The target was a helix-turn-helix protein from Symmachiella, possibly a single domain of it. Its site combined a helical surface rich in leucine and glutamine with a neighboring loop that carries a histidine.

Target sequence: MAYVEAGDIQEILDSLKIRAAELARRTHVSRSYLSHLLSGRKSNPSKLWALQVLQLCREEHLEGIAERIQQRVEPAKSEN

The starting binder, an antibody Fv: VH: EVQLVESGGGLVQPGGSLRLSCAASGFTSTFVLMHWVRQAPGKGLEWVAATDPEIGFTTYADSVKGRFTISADTSKNTAYLQMNSLRAEDTAVYYCARGSPKPYLLMAYWGQGTLVTVSS VL: DIQMTQSPSSLSASVGDRVTITCRASQSYGYNLAWYQQKPGKAPKLLIYSADKLASGVPSRFSGSRSGTDFTLTISSLQPEDFATYYCQQYFNTFTFGQGTKVEIK

Backbone model:
């Protein structure tokens, strides 16, 4: 499972009412990089980009998306 | 005011271990990356490791992976670098650096550095 | 992996000169590039983030730009206090510094 799925990206765009180009700008990647993630042509985003998306989601109070991304970036090890 | 203070540097034999500390003060409670960056005498900067302890994130440069461990104690606002299996090429001034909430990944604040010398 | 090639390794310039330093990325990735200044015996200082955004308290004679895979730091009118070593850093997939550019003032 990728750190950020195409569905997560679409949910962010819809929730913030922004275009993909604006999300690429705010997370400091090229438009083509983000376009490839949305189309599924690329399915393995960088971990650092995922952290920037996570921080953006927290700033924008997208807590459900943020929790999903956080669990994928550094899943907690089983306790007990 | 904002301050980062490294400690724990010194002289150590090859194969030895050393633990560095970075005490942070004057920061508000936020989620940020803490970094270690090193600089060998007369050489350029080399990033070593980073952590965001609030989410359990850690990452390492390939040159130190498996030998160094970054950690933090958020209750003490202190980051640590445990260095094992030290080599001569690990000789450097080690800087602690901290990001800010915007942008999250940058090294906006730096300490003064602590010298680690690995020599027979 | 993104490799950063910084050039030149050193340069000499006079006060008032326009100075340009370049970092080239091995592939296109976006705007996650920073520039740092380091004076002898001091910790680095952040100058530019997001390729072209000026950090707080940094003089306006410093600017950054991106064209494709080429990132440029420009000092529009070199001052005596600008004698330092300058580093670029990519922070897209890791935290890779360039090799540094030493600026010497005549």
């Amino acid at each position: 499972m990728a750190y950020v799925e195409a569905g997560d990206i679409q949910e962010i765009l819809d929730s913030l009412k922004i275009r993909a180009a604006e999300l690429a700008r705010r997370t400091h990647v090229s438009r083509s990089y983000l376009s490839h993630l949305l189309s599924g042509r690329k399915s393995n985003p960088s971990k650092l980009w995922a952290l920037q998306v996570l921080q953006l989601c927290r700033e924008e109070h997208l807590e459900g998306i943020a929790e999903r991304i956080q669990q994928r970036v550094e899943p907690a090890k089983s306790e007990n | 005011e904002v301050q980062l203070v490294e400690s724990g540097g010194g002289l150590v034999q090859p194969g030895g271990s050393l633990r560095l500390s970075c005490a942070a003060s004057g920061f508000t409670s936020t989620f940020v990356l803490m970094h270690w960056v090193r600089q060998a005498p007369g050489k350029g900067l080399e990033w070593v490791a980073a952590t965001d302890p609030e989410i359990g994130f850690t990452t390492y440069a390939d040159s130190v992976k498996g030998r160094f461990t970054i950690s933090a104690d958020t209750s003490k606002n202190t980051a640590y670098l445990q260095m094992n299996s030290l080599r001569a090429e690990d000789t450097a001034v080690y800087y602690c650096a901290r990001g800010s909430p915007k942008p999250y990944l940058l090294m906006a604040y730096w300490g003064q550095g602590t010298l680690v010398t690995v020599s027979s | 992996d993104i490799q950063m090639t910084q050039s030149p390794s050193s340069l000499s310039a006079s006060v008032g000169d326009r100075v340009t330093i370049t970092c080239r990325a091995s592939q296109s990735y976006g705007y996650n590039l920073a520039w740092y200044q380091q004076k002898p015996g001091k910790a680095p200082k952040l100058l530019i983030y997001s390729a072209d955004k000026l950090a707080s308290g940094v003089p306006s004679r410093f600017s950054g730009s991106r064209s494709g895979t080429d990132f440029t730091l420009t000092i529009s009118s070199l001052q005596p206090e600008d004698f330092a070593t300058y580093y670029c850093q990519q922070y897209f997939n890791t935290f890779t510094f360039g090799q540094g550019t030493k600026v010497e003032i005549k």

The structures here were modeled rather than measured, so every effect on binding should be read as a prediction. Numbering is sequential along each chain. Binder residues carry a VH or VL label, and unlabeled residues belong to the target.

At the start, VH lay against the helical surface around L51, Q52 and Q55 and reached Q70. VL met the loop at H28 and extended to Y33, S46 and L48.

The first step paired VH F57N with VL Y31L. The phenylalanine had rested against K47, L51, V73 and E74, and the tyrosine had shared a backbone hydrogen bond with H28. Predicted affinity was far lower, and the pair was dropped. The binder could not be placed with confidence, so there were no new contacts to interpret. Losing the phenylalanine's broad nonpolar surface may have hurt, but the two effects could not be separated.

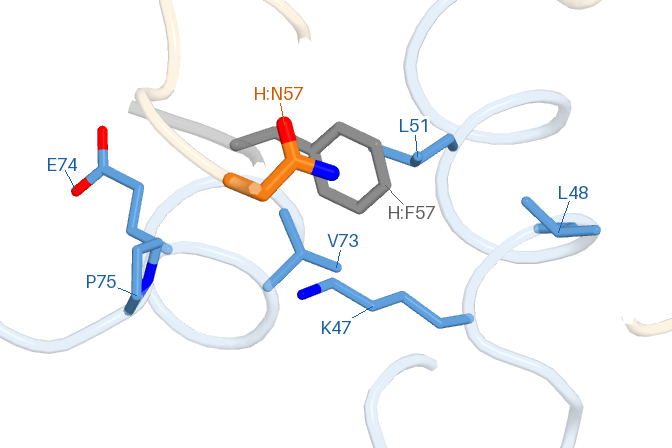
VH F57N is shown with target K47, L48, L51, V73, E74 and P75, with the old side chain gray, the new one orange and target residues blue. Dashes in these pictures mark polar contacts in a single prediction; the text follows the consensus of the predictions, so the two can differ.

Next came VH G56Q/Y104T. The glycine had only grazed E74, while the tyrosine, in CDR-H3, had lain against L51 and Q55. This design scored far below the start and was set aside. Its position on the target was again uncertain. Threonine probably could not cover what the ring had covered, although the glutamine may also have contributed.

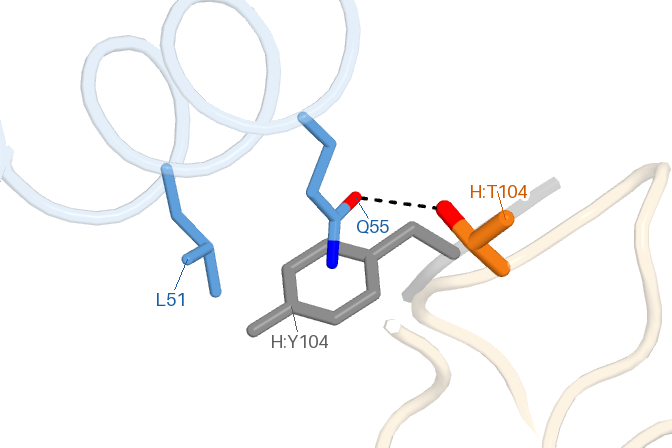
VH Y104T is shown with target L51 and Q55.

The third step was VL Y29W, in CDR-L1, where the tyrosine had made slight contact with target V29 and S30. Predicted affinity was far higher, making this the best design so far. The tryptophan hydrogen-bonded to S30 through its backbone and packed against Y33 and K42. Nearby, VL Y91 gained packing and a hydrogen bond with H28, while VL S50 went from bonding that histidine to resting against it. The larger ring may have helped directly, or by reseating VL on the loop.

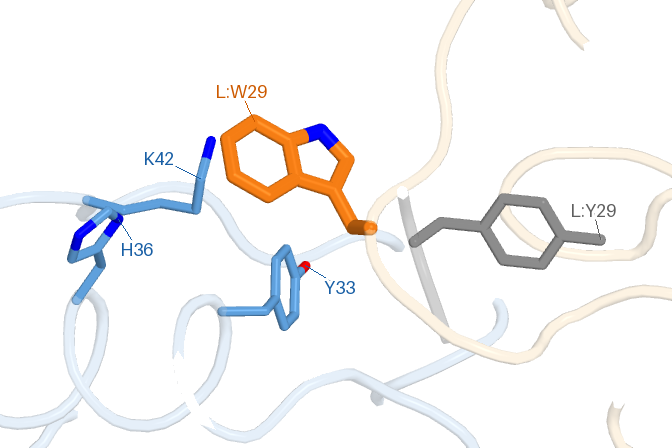
VL Y29W is shown with target Y33, H36 and K42.

On that background, VL N32S shortened an asparagine that had touched H28 and hydrogen-bonded to its backbone. The substitution was predicted to strengthen binding and was kept. Serine preserved that bond and added a backbone-to-backbone one with H28, suggesting that a small polar side chain let the main chains approach. VL F92 also gained contact with target V29, while VL W29 left Y33.

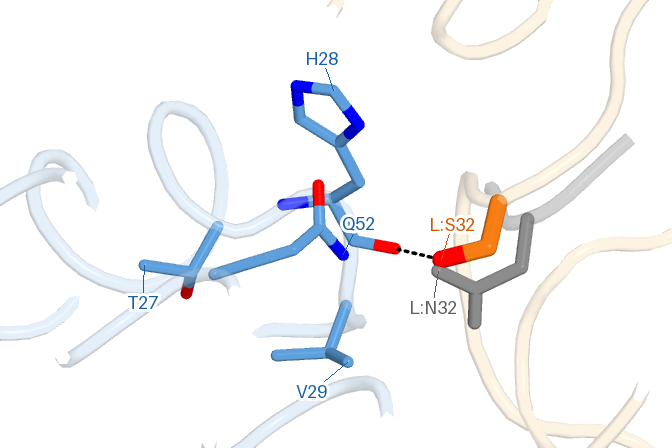
VL N32S is shown with target T27, H28, V29 and Q52.

Step five combined VH T58A with VL Y91K. The threonine had scarcely reached E74, and the tyrosine had both packed and hydrogen-bonded with H28. The pair scored far below the best design so far and was discarded. Alanine only brushed E74 and E79, lysine only brushed L48, and VH L105 lost L51. Giving up the ring's hold on the histidine seems the likelier cause, though neither substitution was tried alone.

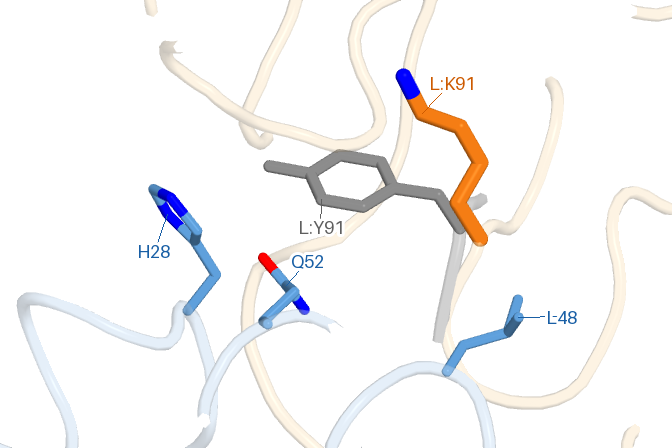
VL Y91K is shown with target H28, L48 and Q52.

VL Y31K then replaced a tyrosine that lay across target R25, H28, V29 and S30, with a backbone hydrogen bond to H28. Predicted affinity was lower, so the tyrosine stayed. Lysine kept the backbone bond but lost the packing, and VH L105 again lost L51. A flexible, positively charged chain was probably a poor replacement for a flat ring, especially near R25.

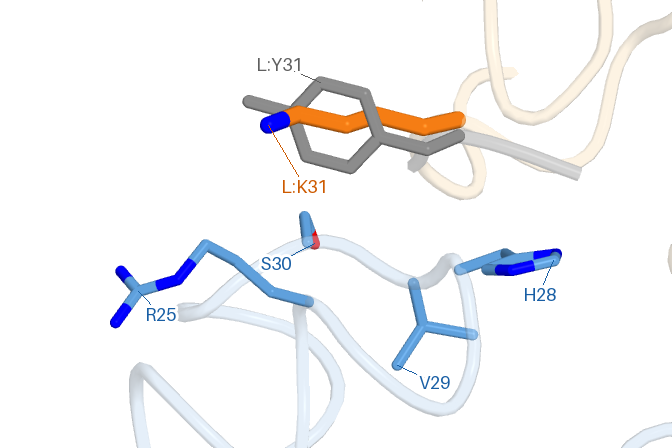
VL Y31K is shown with target R25, H28, V29 and S30.

In step seven, VH Y104N changed only the tyrosine on L51 and Q55. It was predicted to weaken binding greatly and was not kept. Asparagine reached Q55 but not L51, and VL Y91 lost its contacts with H28 as VL S50 took over hydrogen bonding there. Together with the earlier threonine, this suggests that short polar side chains leave the leucine poorly covered.

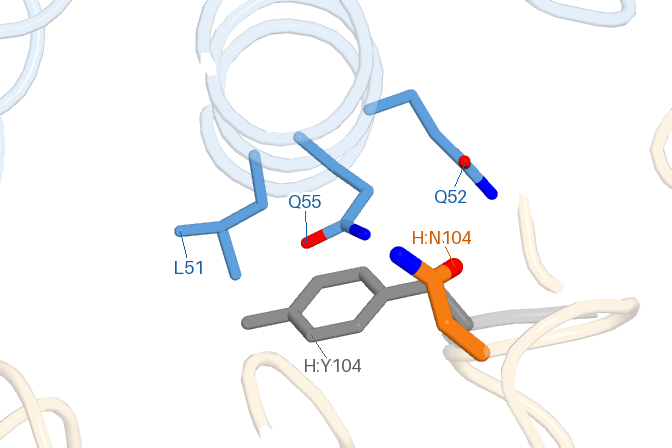
VH Y104N is shown with target L51, Q52 and Q55.

The next substitution, VL S32Y, replaced the serine that hydrogen-bonded to the backbone of H28. Predicted affinity was far lower, and the serine remained. The tyrosine packed against T27, H28 and W49 and bonded to the backbone of T27. However, the serine's bonds vanished, as did those from VL W29 to S30 and VL Y91 to H28. The bulky ring apparently made its contacts at the cost of the close fit along the loop.

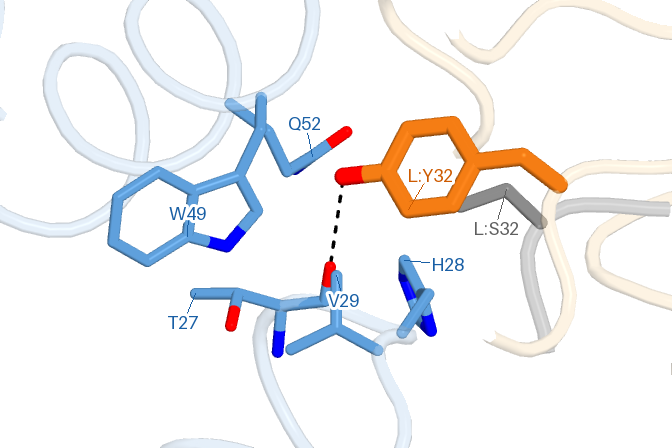
VL S32Y is shown with target T27, H28, V29, W49 and Q52.

VL S32T added just a methyl group to that same serine at the H28 backbone. The design scored far below the best so far and was dropped. Threonine touched H28 without hydrogen-bonding to it, and VL Y31 and VL Y91 no longer packed against the histidine. Since asparagine had managed a hydrogen bond here, branching close to the main chain may have been the difficulty.

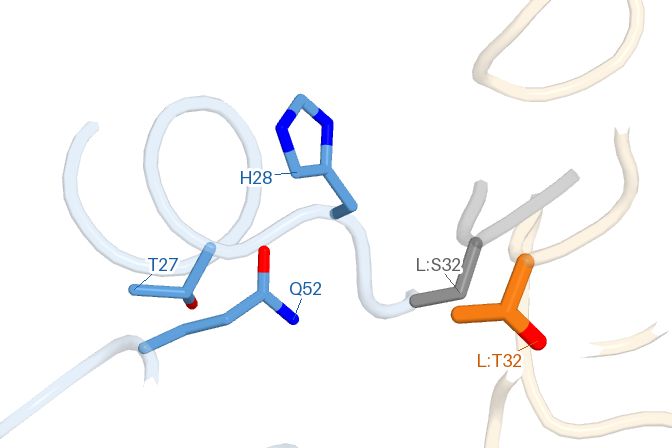
VL S32T is shown with target T27, H28 and Q52.

Step ten was VL W29V/F92L. By now the tryptophan's steady contact was its backbone bond with S30, while the phenylalanine packed against target V29, Y33 and S46 and bonded to S46 through its backbone. Predicted affinity was higher, and both substitutions were carried forward. Valine only grazed H28, and leucine kept the Y33 packing and the S46 bond. These sparser contacts do not explain the gain, and neither substitution can be credited alone.

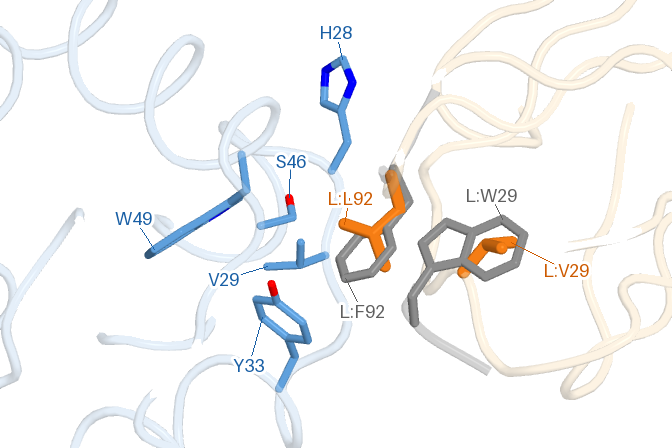
VL W29V/F92L is shown with target H28, V29, Y33, S46 and W49.

From there, VL G30F put a ring on a glycine that had lightly touched H28 and S30. It was predicted to weaken binding and was left out. The phenylalanine settled against target V29 and Y33, but VL L92 lost Y33, so the new contact may have displaced a more useful one.

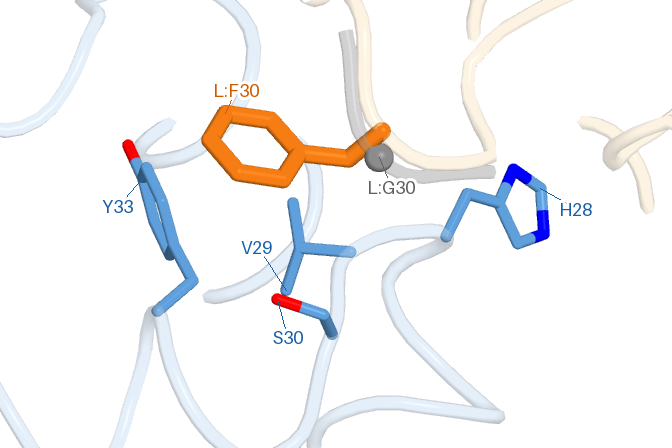
VL G30F is shown with target H28, V29, S30 and Y33.

VL G30N gave the same glycine, at the edge of H28 and S30, a polar side chain. This scored below the best design so far, and glycine stayed. Asparagine packed against target V29 and Y33 and hydrogen-bonded to S30, yet VL L92 again lost Y33. With two such different side chains behaving alike, the loop may depend on glycine's small size or backbone freedom.

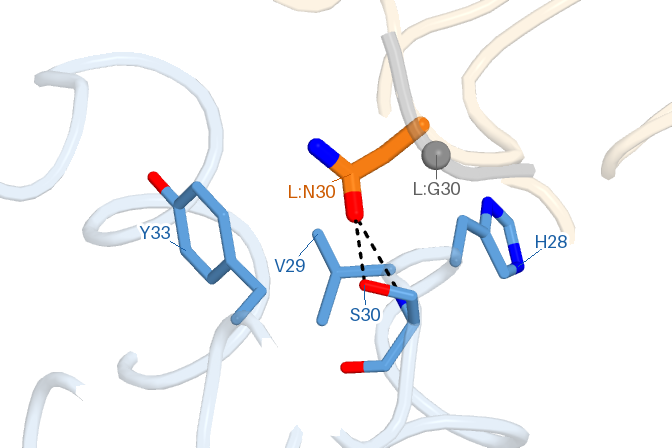
VL G30N is shown with target H28, V29, S30 and Y33.

In CDR-L3, VL F95M exchanged a phenylalanine that sat against L48. Predicted affinity was essentially unchanged, and the phenylalanine was retained. Methionine covered the same leucine, which VH F57 now touched too. Nonpolar bulk probably mattered more here than an aromatic ring.

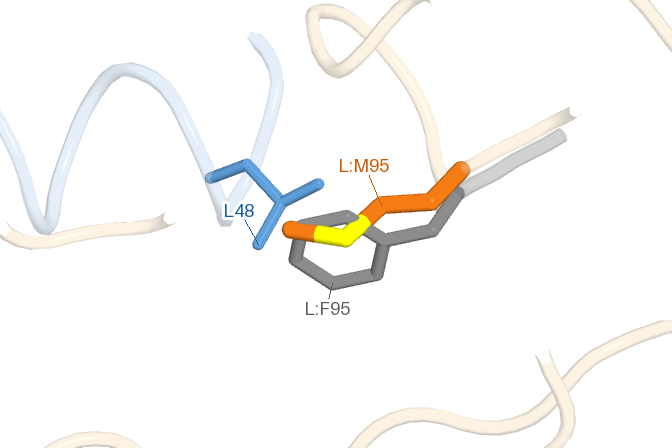
VL F95M is shown with target L48.

Step fourteen, VL Y49R, altered a framework tyrosine in marginal contact with H28. Predicted affinity was lower, and the substitution was dropped. Arginine found no lasting partner on the target, so the contacts explain little. The tyrosine may have been supporting the binder's own loops.

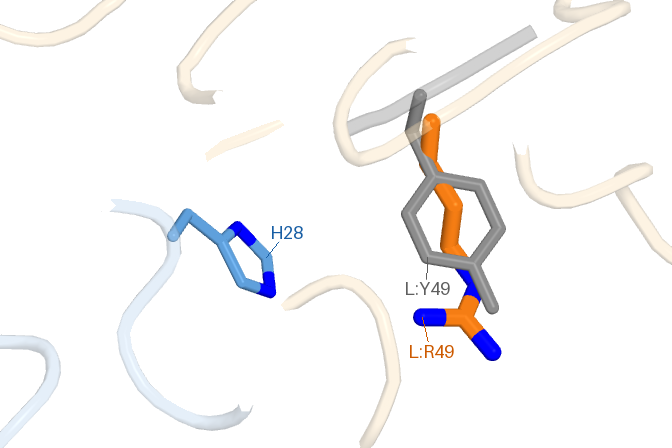
VL Y49R is shown with target H28.

VH L105V was then tried with VL V29Q. The leucine had nestled among L48, L51 and Q52, and the VL valine had only skimmed H28. The pair was predicted to weaken binding and was not adopted. VH V105 kept only Q52, the glutamine still hardly met H28, and the hydrogen bond to that histidine passed from VL Y91 to VL S50. A shorter reach toward the target's leucines is a plausible cause, though it was not isolated.

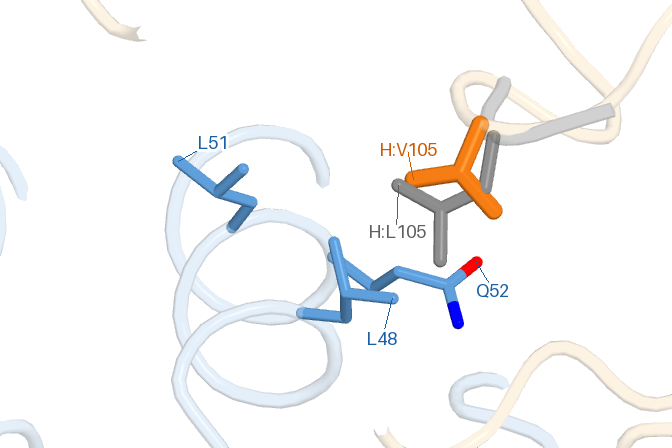
VH L105V is shown with target L48, L51 and Q52.

In CDR-H2, VH G56N replaced the glycine that grazed E74. It scored about level with the best design so far, which stayed as it was. Asparagine packed against P75, a contact perhaps too peripheral to matter.

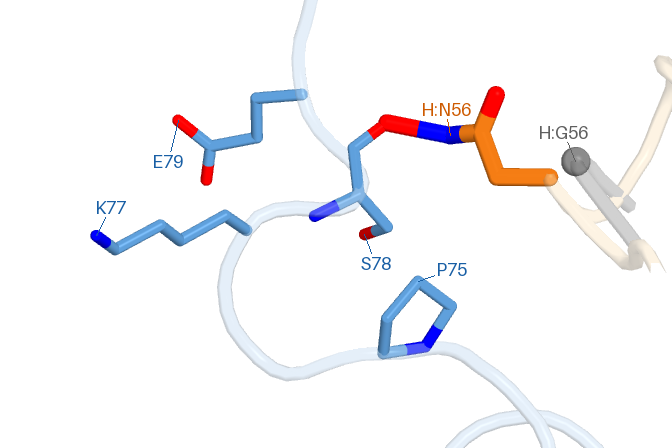
VH G56N is shown with target P75, K77, S78 and E79.

The best design overall came from step ten. It differed from the start by VL Y29V/N32S/F92L, with far higher predicted affinity and a confidently modeled interface.

Its sequence: VH: EVQLVESGGGLVQPGGSLRLSCAASGFTSTFVLMHWVRQAPGKGLEWVAATDPEIGFTTYADSVKGRFTISADTSKNTAYLQMNSLRAEDTAVYYCARGSPKPYLLMAYWGQGTLVTVSS VL: DIQMTQSPSSLSASVGDRVTITCRASQSVGYSLAWYQQKPGKAPKLLIYSADKLASGVPSRFSGSRSGTDFTLTISSLQPEDFATYYCQQYLNTFTFGQGTKVEIK

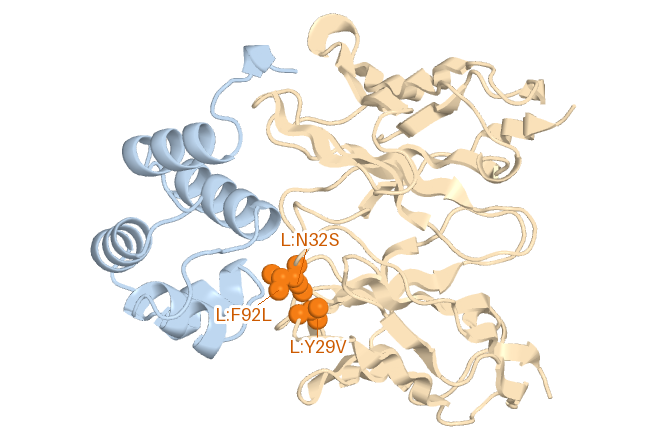
The whole final complex is shown with the target pale blue, the binder pale orange and the side chains that differ from the start as orange spheres.

So what does this target want from a binder? At the H28 loop, the predictions favored a close backbone fit, with a small, unbranched serine at VL 32, glycine at VL 30, and tyrosines at VL 31 and VL 91 against the histidine. Every design that lost the hydrogen bond from VL Y91 to H28 scored lower. At VL 29, tryptophan scored far above tyrosine, but valine did better still when paired with leucine at VL 92, which held Y33 and S46.

On the helical surface, the predictions favored large side chains with nonpolar faces over L48 and L51. That meant tyrosine at VH 104, phenylalanine or methionine at VL 95 and, on the weaker evidence of paired substitutions, phenylalanine at VH 57 and leucine at VH 105. They argued against shortening those side chains, crowding VL 30 or VL 32, or putting positive charges in place of the tyrosines around H28. Extra contacts brought no predicted benefit when they displaced the ones that seated the binder.